The target was a DUF1493 domain-containing protein from Enterobacterales.

Target sequence: MVNQGQDVEKEVFKLVETYNGRSLFSRKRFELRHDTDLNEDFRMAPEDAYELMESYVDKFDINPKTIHFERYFPESFSDPHDPLTIQLLIDSANAGRWLGK

Starting antibody Fv, numbered sequentially along each chain: VH: QVQLQQSGPRLVRPSQTLSLTCAISGDASIDDINGWSWIRQSPSRGLEWLGRTRYLFRWRNDYAVSVKSRITVNPDTSRNQFTLQLNSVTPEDTALYYCARVKSVRYSFLKTYFDYWGQGTLVTVSS VL: QSALTQPASVSGSPGQSITISCTGTSSDVEYFNYVNWYQQHPDKAPKVLLYEVSKRPSGVSSRFSGSKSGNTASLTISGLQAEDQADYHCSSRANRRTRVFGGGTKLTVL

Predicted starting complex, target first:
Amino acid sequence: MVNQGQDVEKEVFKLVETYNGRSLFSRKRFELRHDTDLNEDFRMAPEDAYELMESYVDKFDINPKTIHFERYFPESFSDPHDPLTIQLLIDSANAGRWLGK
Amino acid sequence: QVQLQQSGPRLVRPSQTLSLTCAISGDASIDDINGWSWIRQSPSRGLEWLGRTRYLFRWRNDYAVSVKSRITVNPDTSRNQFTLQLNSVTPEDTALYYCARVKSVRYSFLKTYFDYWGQGTLVTVSS
Amino acid sequence: QSALTQPASVSGSPGQSITISCTGTSSDVEYFNYVNWYQQHPDKAPKVLLYEVSKRPSGVSSRFSGSKSGNTASLTISGLQAEDQADYHCSSRANRRTRVFGGGTKLTVL
């Protein structure tokens, strides 16, 4: 695992940025921050979030079997969910393993 | 070692549904991040990729545009197998059908190839 | 648009080198970095020879090599042998989610 935190941070933001402007709620770009929840704040469609997580685990060599996607994007909009934050993505990439619940 | 064993009828009448099963054995599980595809071959069309099912975080299916309206690929984790359903068949669907494992380099969705193939099932669509 | 064009047939003599081309027309040329090659003997399933243009899985002879230039990938077989007589198929992505195959090339070894 390469431990260059600034490069990891930049690459994670770059990955999430490829989905900016796909929102049904805004014509302008969303200001992404470390505490941005990809579900609650950025409001990614589940299919886009799935695609992002596909790319993420491959790019950062994280075991996908340790990630429970439905915990962050449940099938029902009304079900509670854990936050899938940009910070969680960065921290997990730096750790070389998934740090979420 | 992985083995893919196909089963299903070899004669299907036009307008009916073609159904095939691919059973996975050996050191492989249908939900192990690899993909599972159906591919067919005919003299006039060569090899045609039909679709794939894959478990990564959840099950996802993708299909060739040419058959997208008629095809379903279903995983069955309890039997470690997957199926092909192709609806409303015509004689043009006559082909040798293969199942194949889609091997991923690491976890990549793009860097993949077919490393294990079933034995093939010749399906004839005729009255 | 997603079609892959291969010559219908090629031939060579034992010991020679031959090259089989695979030309795409995809509007997104980056997918051509994922060209795979498959060998198929009569009455048998295809077997992978190369993936990602030029990488060989374990057990594939170094006589098989691959390259690309623009939208054309090439399979080269050096030191041609009788058992190389087979059909050869290229495959690439049509888009992020789907794949296509070329029409296939029959190699005859004289």

All structures and outcomes described here were computed, and none was measured.

The first candidate, heavy R106Y + S108G with light R96L + R97N, was predicted to be strongly destabilizing for binding relative to the starting design, which remained the reference. The light arginines had formed salt bridges with Glu51 and Glu54 on a target helix, and both heavy residues had hydrogen-bonded to target Asp58. No reliable pose emerged, but removing three positive charges opposite an acidic surface was a plausible cause.

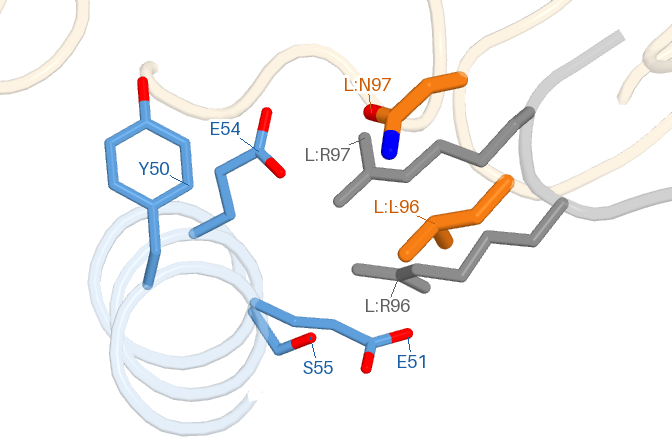
Light R96L + R97N near target Glu51, Glu54 and Ser55, with old side chains gray, new ones orange and target residues blue. Only one of the repeated predictions is pictured each time, with dashes for its possible hydrogen bonds; the text goes by what most predictions agree on, which may be fewer bonds.

Heavy F57Y + R60L + R106K + S108R was expected to make a far poorer binder than the reference. Heavy Phe57 had lain in a largely hydrophobic patch formed by target Tyr50, Met53, Glu54, Val57, Pro64, Ile67 and Phe69, while heavy Arg60 had paired with target Glu47. Burying a hydroxyl or losing that ion pair could have been costly, although the new complex was too uncertain to tell.

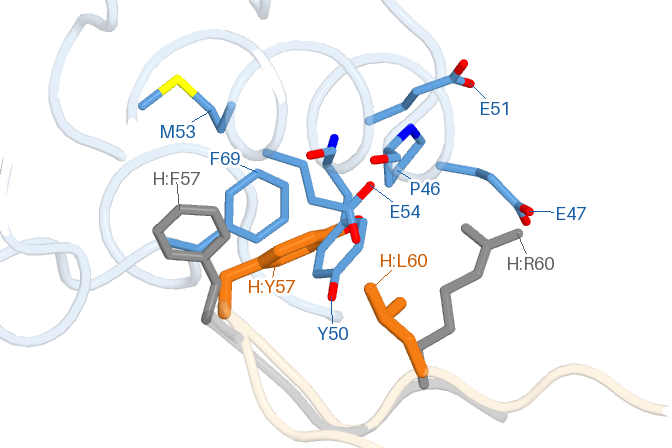
Heavy F57Y + R60L, superimposed on the earlier pose, near target Glu47, Tyr50 and Met53.

With heavy R58P + Y107I, predicted binding was greatly weakened. Heavy Arg58 had rested against target Tyr50, and heavy Tyr107 had covered the stretch from target Val57 to Pro64. The candidate could not be placed with confidence. Proline may have distorted CDR-H2, or isoleucine may have been a poor replacement for a broad ring.

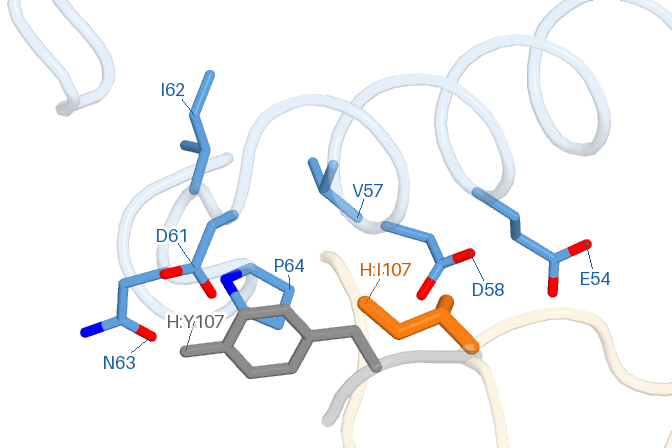
Heavy Y107I beside target Val57, Asp58, Asp61 and Pro64.

Heavy I33V + F57M with light R96K + R97H was computed to be stabilizing for binding and became the reference. Heavy Met57 retained most of the ring's packing and added a main-chain hydrogen bond with target Phe69, against which heavy Arg58 now also packed. The flexible methionine perhaps let the loop settle closer. Both light residues engaged target Glu51 but gave up their salt bridges to Glu54, and heavy position 33 still only grazed target Pro64. No single substitution could be credited.

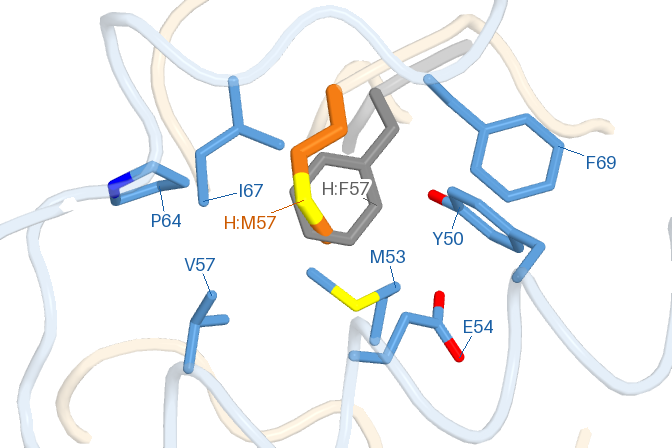
Heavy F57M among target Tyr50, Met53, Val57, Ile67 and Phe69.

Heavy M57F + Y107F + F109G with light H97Y was predicted to bind on par with the reference and was not kept. The main-chain bond to target Phe69 disappeared, and heavy Phe107 covered less of the target loop. New hydrogen bonds may have compensated: heavy Phe107 made one to target Asp58 through its backbone, while heavy Gly109 and light Tyr97 both bonded to target Glu54.

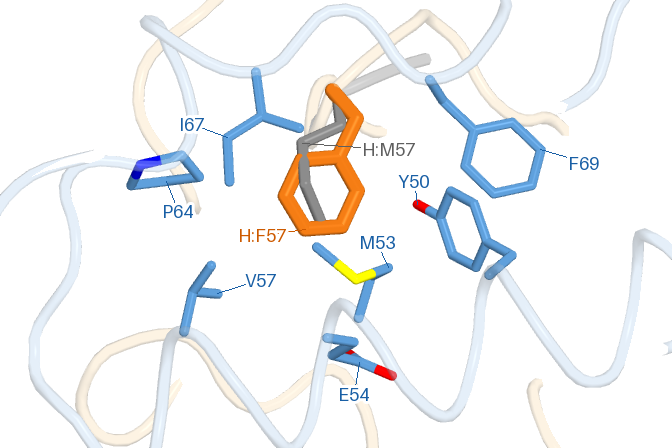
Heavy M57F among target Tyr50, Met53, Pro64 and Phe69.

For heavy V33F with light A94L, modelled binding improved, and both substitutions were carried forward. Heavy Val33 had only brushed target Pro64, light Ala94 had made no lasting contact, and neither replacement touched the target consistently. The contacts did not explain the gain.

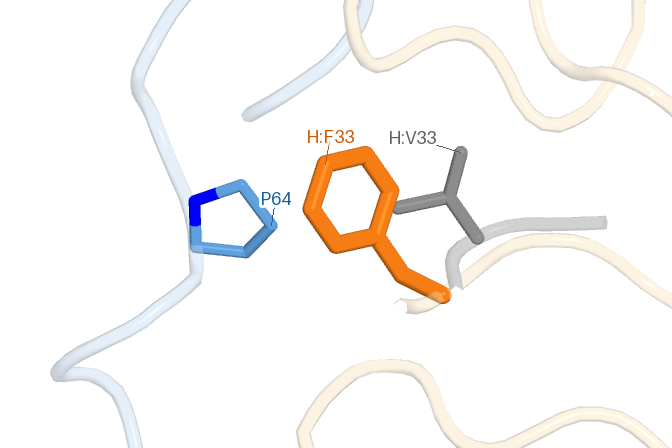
Heavy V33F near target Pro64.

Light K96R + H97Y was predicted to stabilize binding and became the new reference. In the preceding model, light Lys96 and His97 had made only glancing contacts. The restored arginine formed a salt bridge with target Glu54 and hydrogen bonds to Ser55 and the Glu51 backbone, while the tyrosine lay against target Glu54 and hydrogen-bonded to it. A guanidinium group can span more acceptors than lysine's amine, which probably suited this helix, though the two substitutions were not separated.

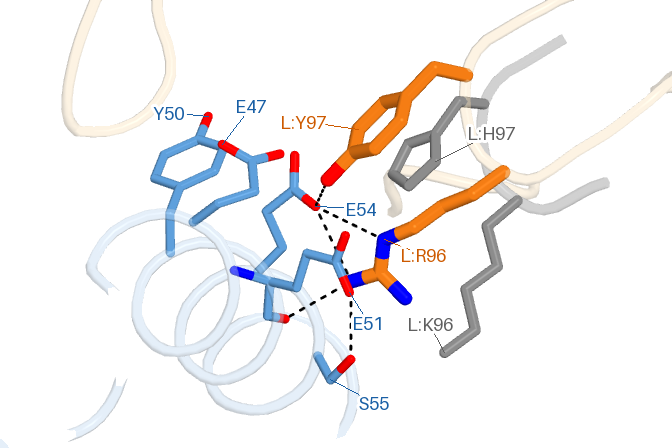
Light K96R + H97Y facing target Glu51, Glu54 and Ser55.

Heavy S108Y with light R96Q was expected to make a poorer binder, so the reference stood. Light Gln96 kept none of the arginine's contacts. Heavy Tyr108 exchanged serine's hydrogen bond to target Asp58 for packing, and heavy Phe109 lost contact with target Glu54. The added aromatic surface apparently did not repay the lost polar interactions.

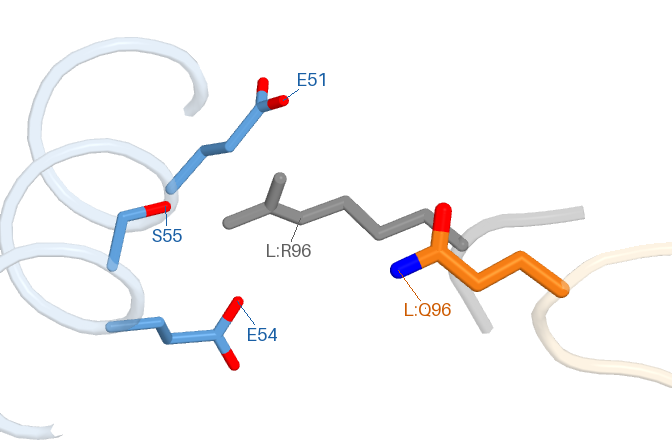
Light R96Q opposite target Glu51, Glu54 and Ser55.

With heavy F33E + R106G + Y107R + F109L, computed binding fell far below that of the reference. There, heavy Phe33 had come to lie against target Pro64 and Lys65, and glutamate kept only the proline contact. Heavy Arg107 took over the salt bridge that Arg106 had made with target Asp61, but heavy Leu109 scarcely reached the helix and heavy Ser108 lost its bond to target Asp58. A general loosening of CDR-H3 may have been responsible.

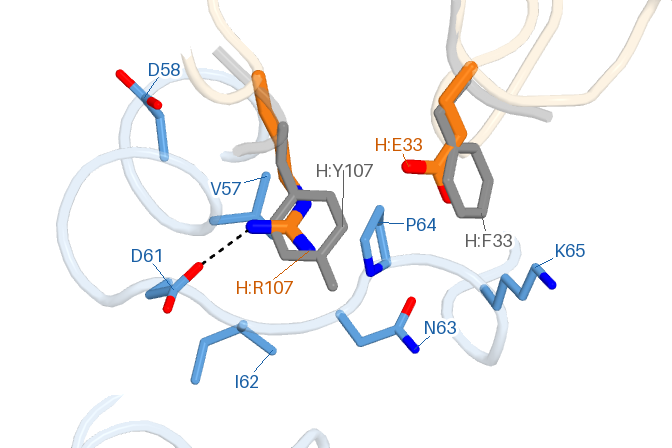
Heavy Y107R + F33E near target Asp58, Asp61, Pro64 and Lys65.

Heavy F33D + M57V + R58L + R106Y was predicted to be severely destabilizing for binding. The substitutions removed the salt bridges from heavy Arg58 to target Glu47 and from heavy Arg106 to target Asp61, added negative charge, and shortened the side chain serving the hydrophobic patch. Any of these could have mattered, and no dependable pose was available to distinguish them.

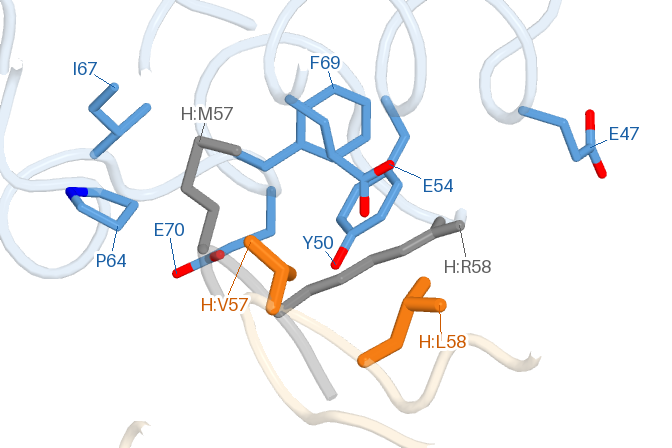
Heavy M57V + R58L near target Glu47, Tyr50, Ile67 and Phe69.

Heavy F33E + F109A was expected to bind about as well as the reference, which was retained. Both positions were reduced to marginal contact, and heavy Ser108 lost its bond to target Asp58. In return, heavy Tyr107 shifted toward target Val57 and Asp58, and light Arg96 gained a salt bridge with target Glu51. The two phenylalanines thus appeared dispensable, suggesting that the earlier loss involving heavy F33E owed more to the accompanying R106G + Y107R.

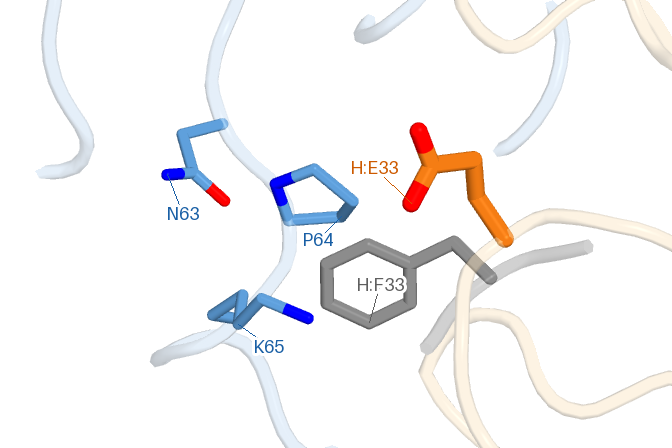
Heavy F33E beside target Asn63, Pro64 and Lys65.

For heavy L56Y + M57F, predicted binding was much weaker than for the reference. Heavy Tyr56 packed more widely but lacked leucine's backbone hydrogen bond to target Tyr50. Target Phe69 lost both its main-chain bond with heavy position 57 and its contact with heavy Arg58. Since heavy M57F had been tolerated in another combination, the bulkier residue at 56, or two adjacent rings, may have displaced the loop.

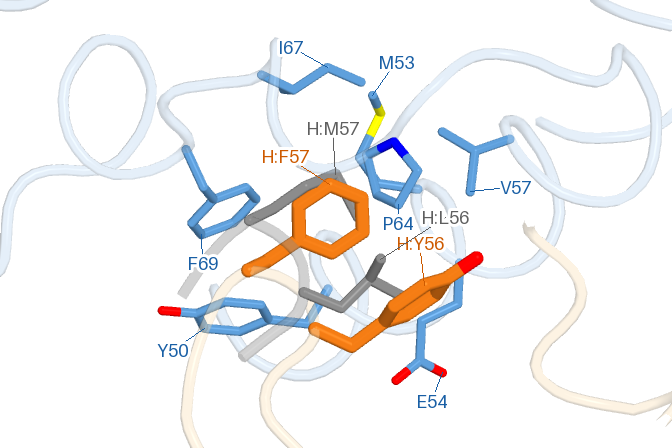
Heavy L56Y + M57F among target Tyr50, Glu54, Val57 and Phe69.

Heavy R58K + S108Y with light R96K + Y97A was computed to be destabilizing for binding. Heavy Lys58 preserved the packing on target Tyr50 and Phe69 but not the salt bridge to Glu47. The two light residues all but left the helix, and a new salt bridge from heavy Arg106 to target Asp58 did not offset the losses. Conserving charge seemed insufficient to conserve the arginines' contacts.

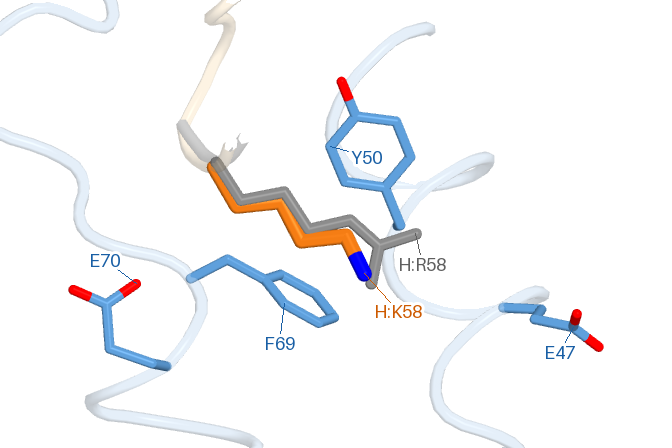
Heavy R58K near target Glu47, Tyr50 and Phe69.

Heavy Y55N + M57F + Y107F + F109L was predicted to make a far poorer binder than the reference. Both new phenylalanines packed much as their predecessors had, although heavy Leu109 made little contact. Heavy Asn55 lacked tyrosine's hydrogen bond to target His68, and CDR-H2 also lost its backbone bonds to target Tyr50 and Phe69 and one salt bridge to Glu47. Filling the hydrophobic patch was apparently not enough without the polar contacts around it.

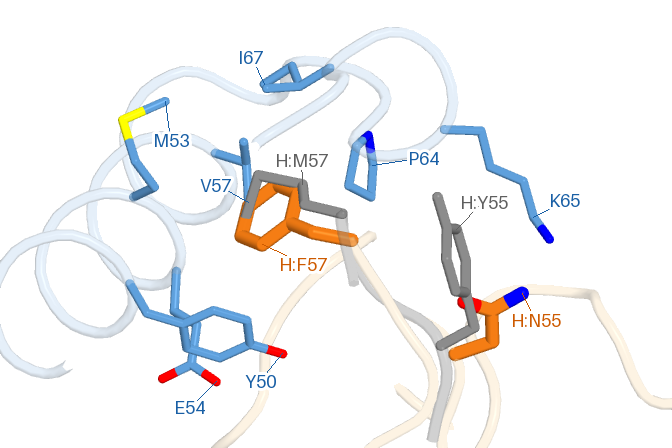
Heavy Y55N + M57F near target Tyr50, Pro64, Lys65 and Ile67.

With heavy Y55N + M57I + F109T and light Y97H, modelled binding weakened relative to the reference. Heavy Ile57 gained a backbone bond to target Tyr50 but no longer reached Glu54, Val57 or Phe69, perhaps because of its shorter, branched shape. The hydrogen bonds from heavy positions 55 and 108 were lost, as was the salt bridge from heavy Arg58. Heavy Thr109 only skimmed target Glu54, and light His97 bonded to target Glu51 instead of Glu54.

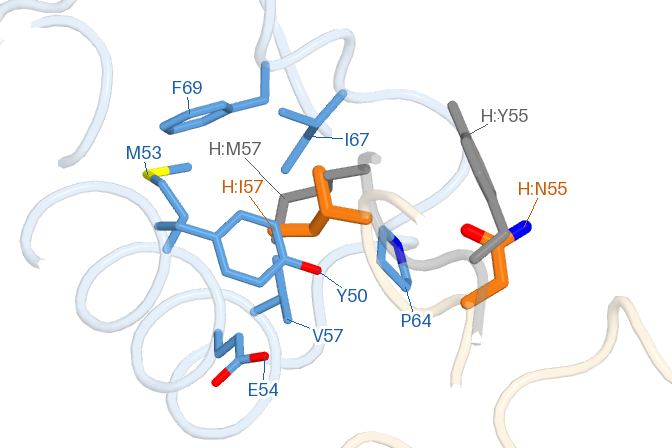
Heavy Y55N + M57I near target Tyr50, Met53, Ile67 and Phe69.

The best design overall was the reference established by light K96R + H97Y. It differed from the start by heavy I33F + F57M and light A94L + R97Y, had a confidently modelled interface, and was predicted to bind far better.

Its sequence: VH: QVQLQQSGPRLVRPSQTLSLTCAISGDASIDDFNGWSWIRQSPSRGLEWLGRTRYLMRWRNDYAVSVKSRITVNPDTSRNQFTLQLNSVTPEDTALYYCARVKSVRYSFLKTYFDYWGQGTLVTVSS VL: QSALTQPASVSGSPGQSITISCTGTSSDVEYFNYVNWYQQHPDKAPKVLLYEVSKRPSGVSSRFSGSKSGNTASLTISGLQAEDQADYHCSSRLNRYTRVFGGGTKLTVL

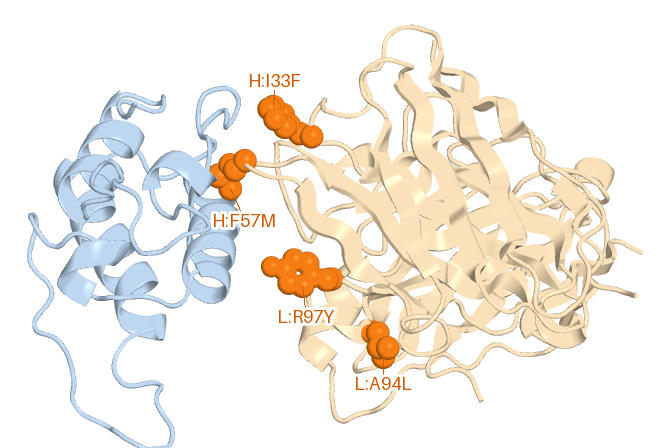
The whole final complex, with the target pale blue, the binder pale orange and side chains that differ from the start as orange spheres.

The predictions favored a binder that filled the target's hydrophobic patch while pairing with the acidic residues beside it. At the patch, they preferred a flexible methionine at heavy 57, flanked by heavy Tyr55 and Leu56, with hydrogen bonds to target Tyr50, His68 and Phe69 intact. Along the acidic face, they favored arginines at heavy 58 and 60 for target Glu47, at heavy 106 for target Asp61, and at light 96 for target Glu51 and Glu54. An aromatic ring at heavy 107, a small hydrogen-bonding serine at heavy 108 and a tyrosine at light 97 completed the interface, whereas heavy 33 and 109 tolerated some very different side chains.

The predictions disfavored combinations that stripped away several arginines, put a beta-branched residue at heavy 57, enlarged heavy 56 or 108, or removed the ring at heavy 55 or 107. Because every candidate carried several substitutions, these preferences for individual positions remained inferences.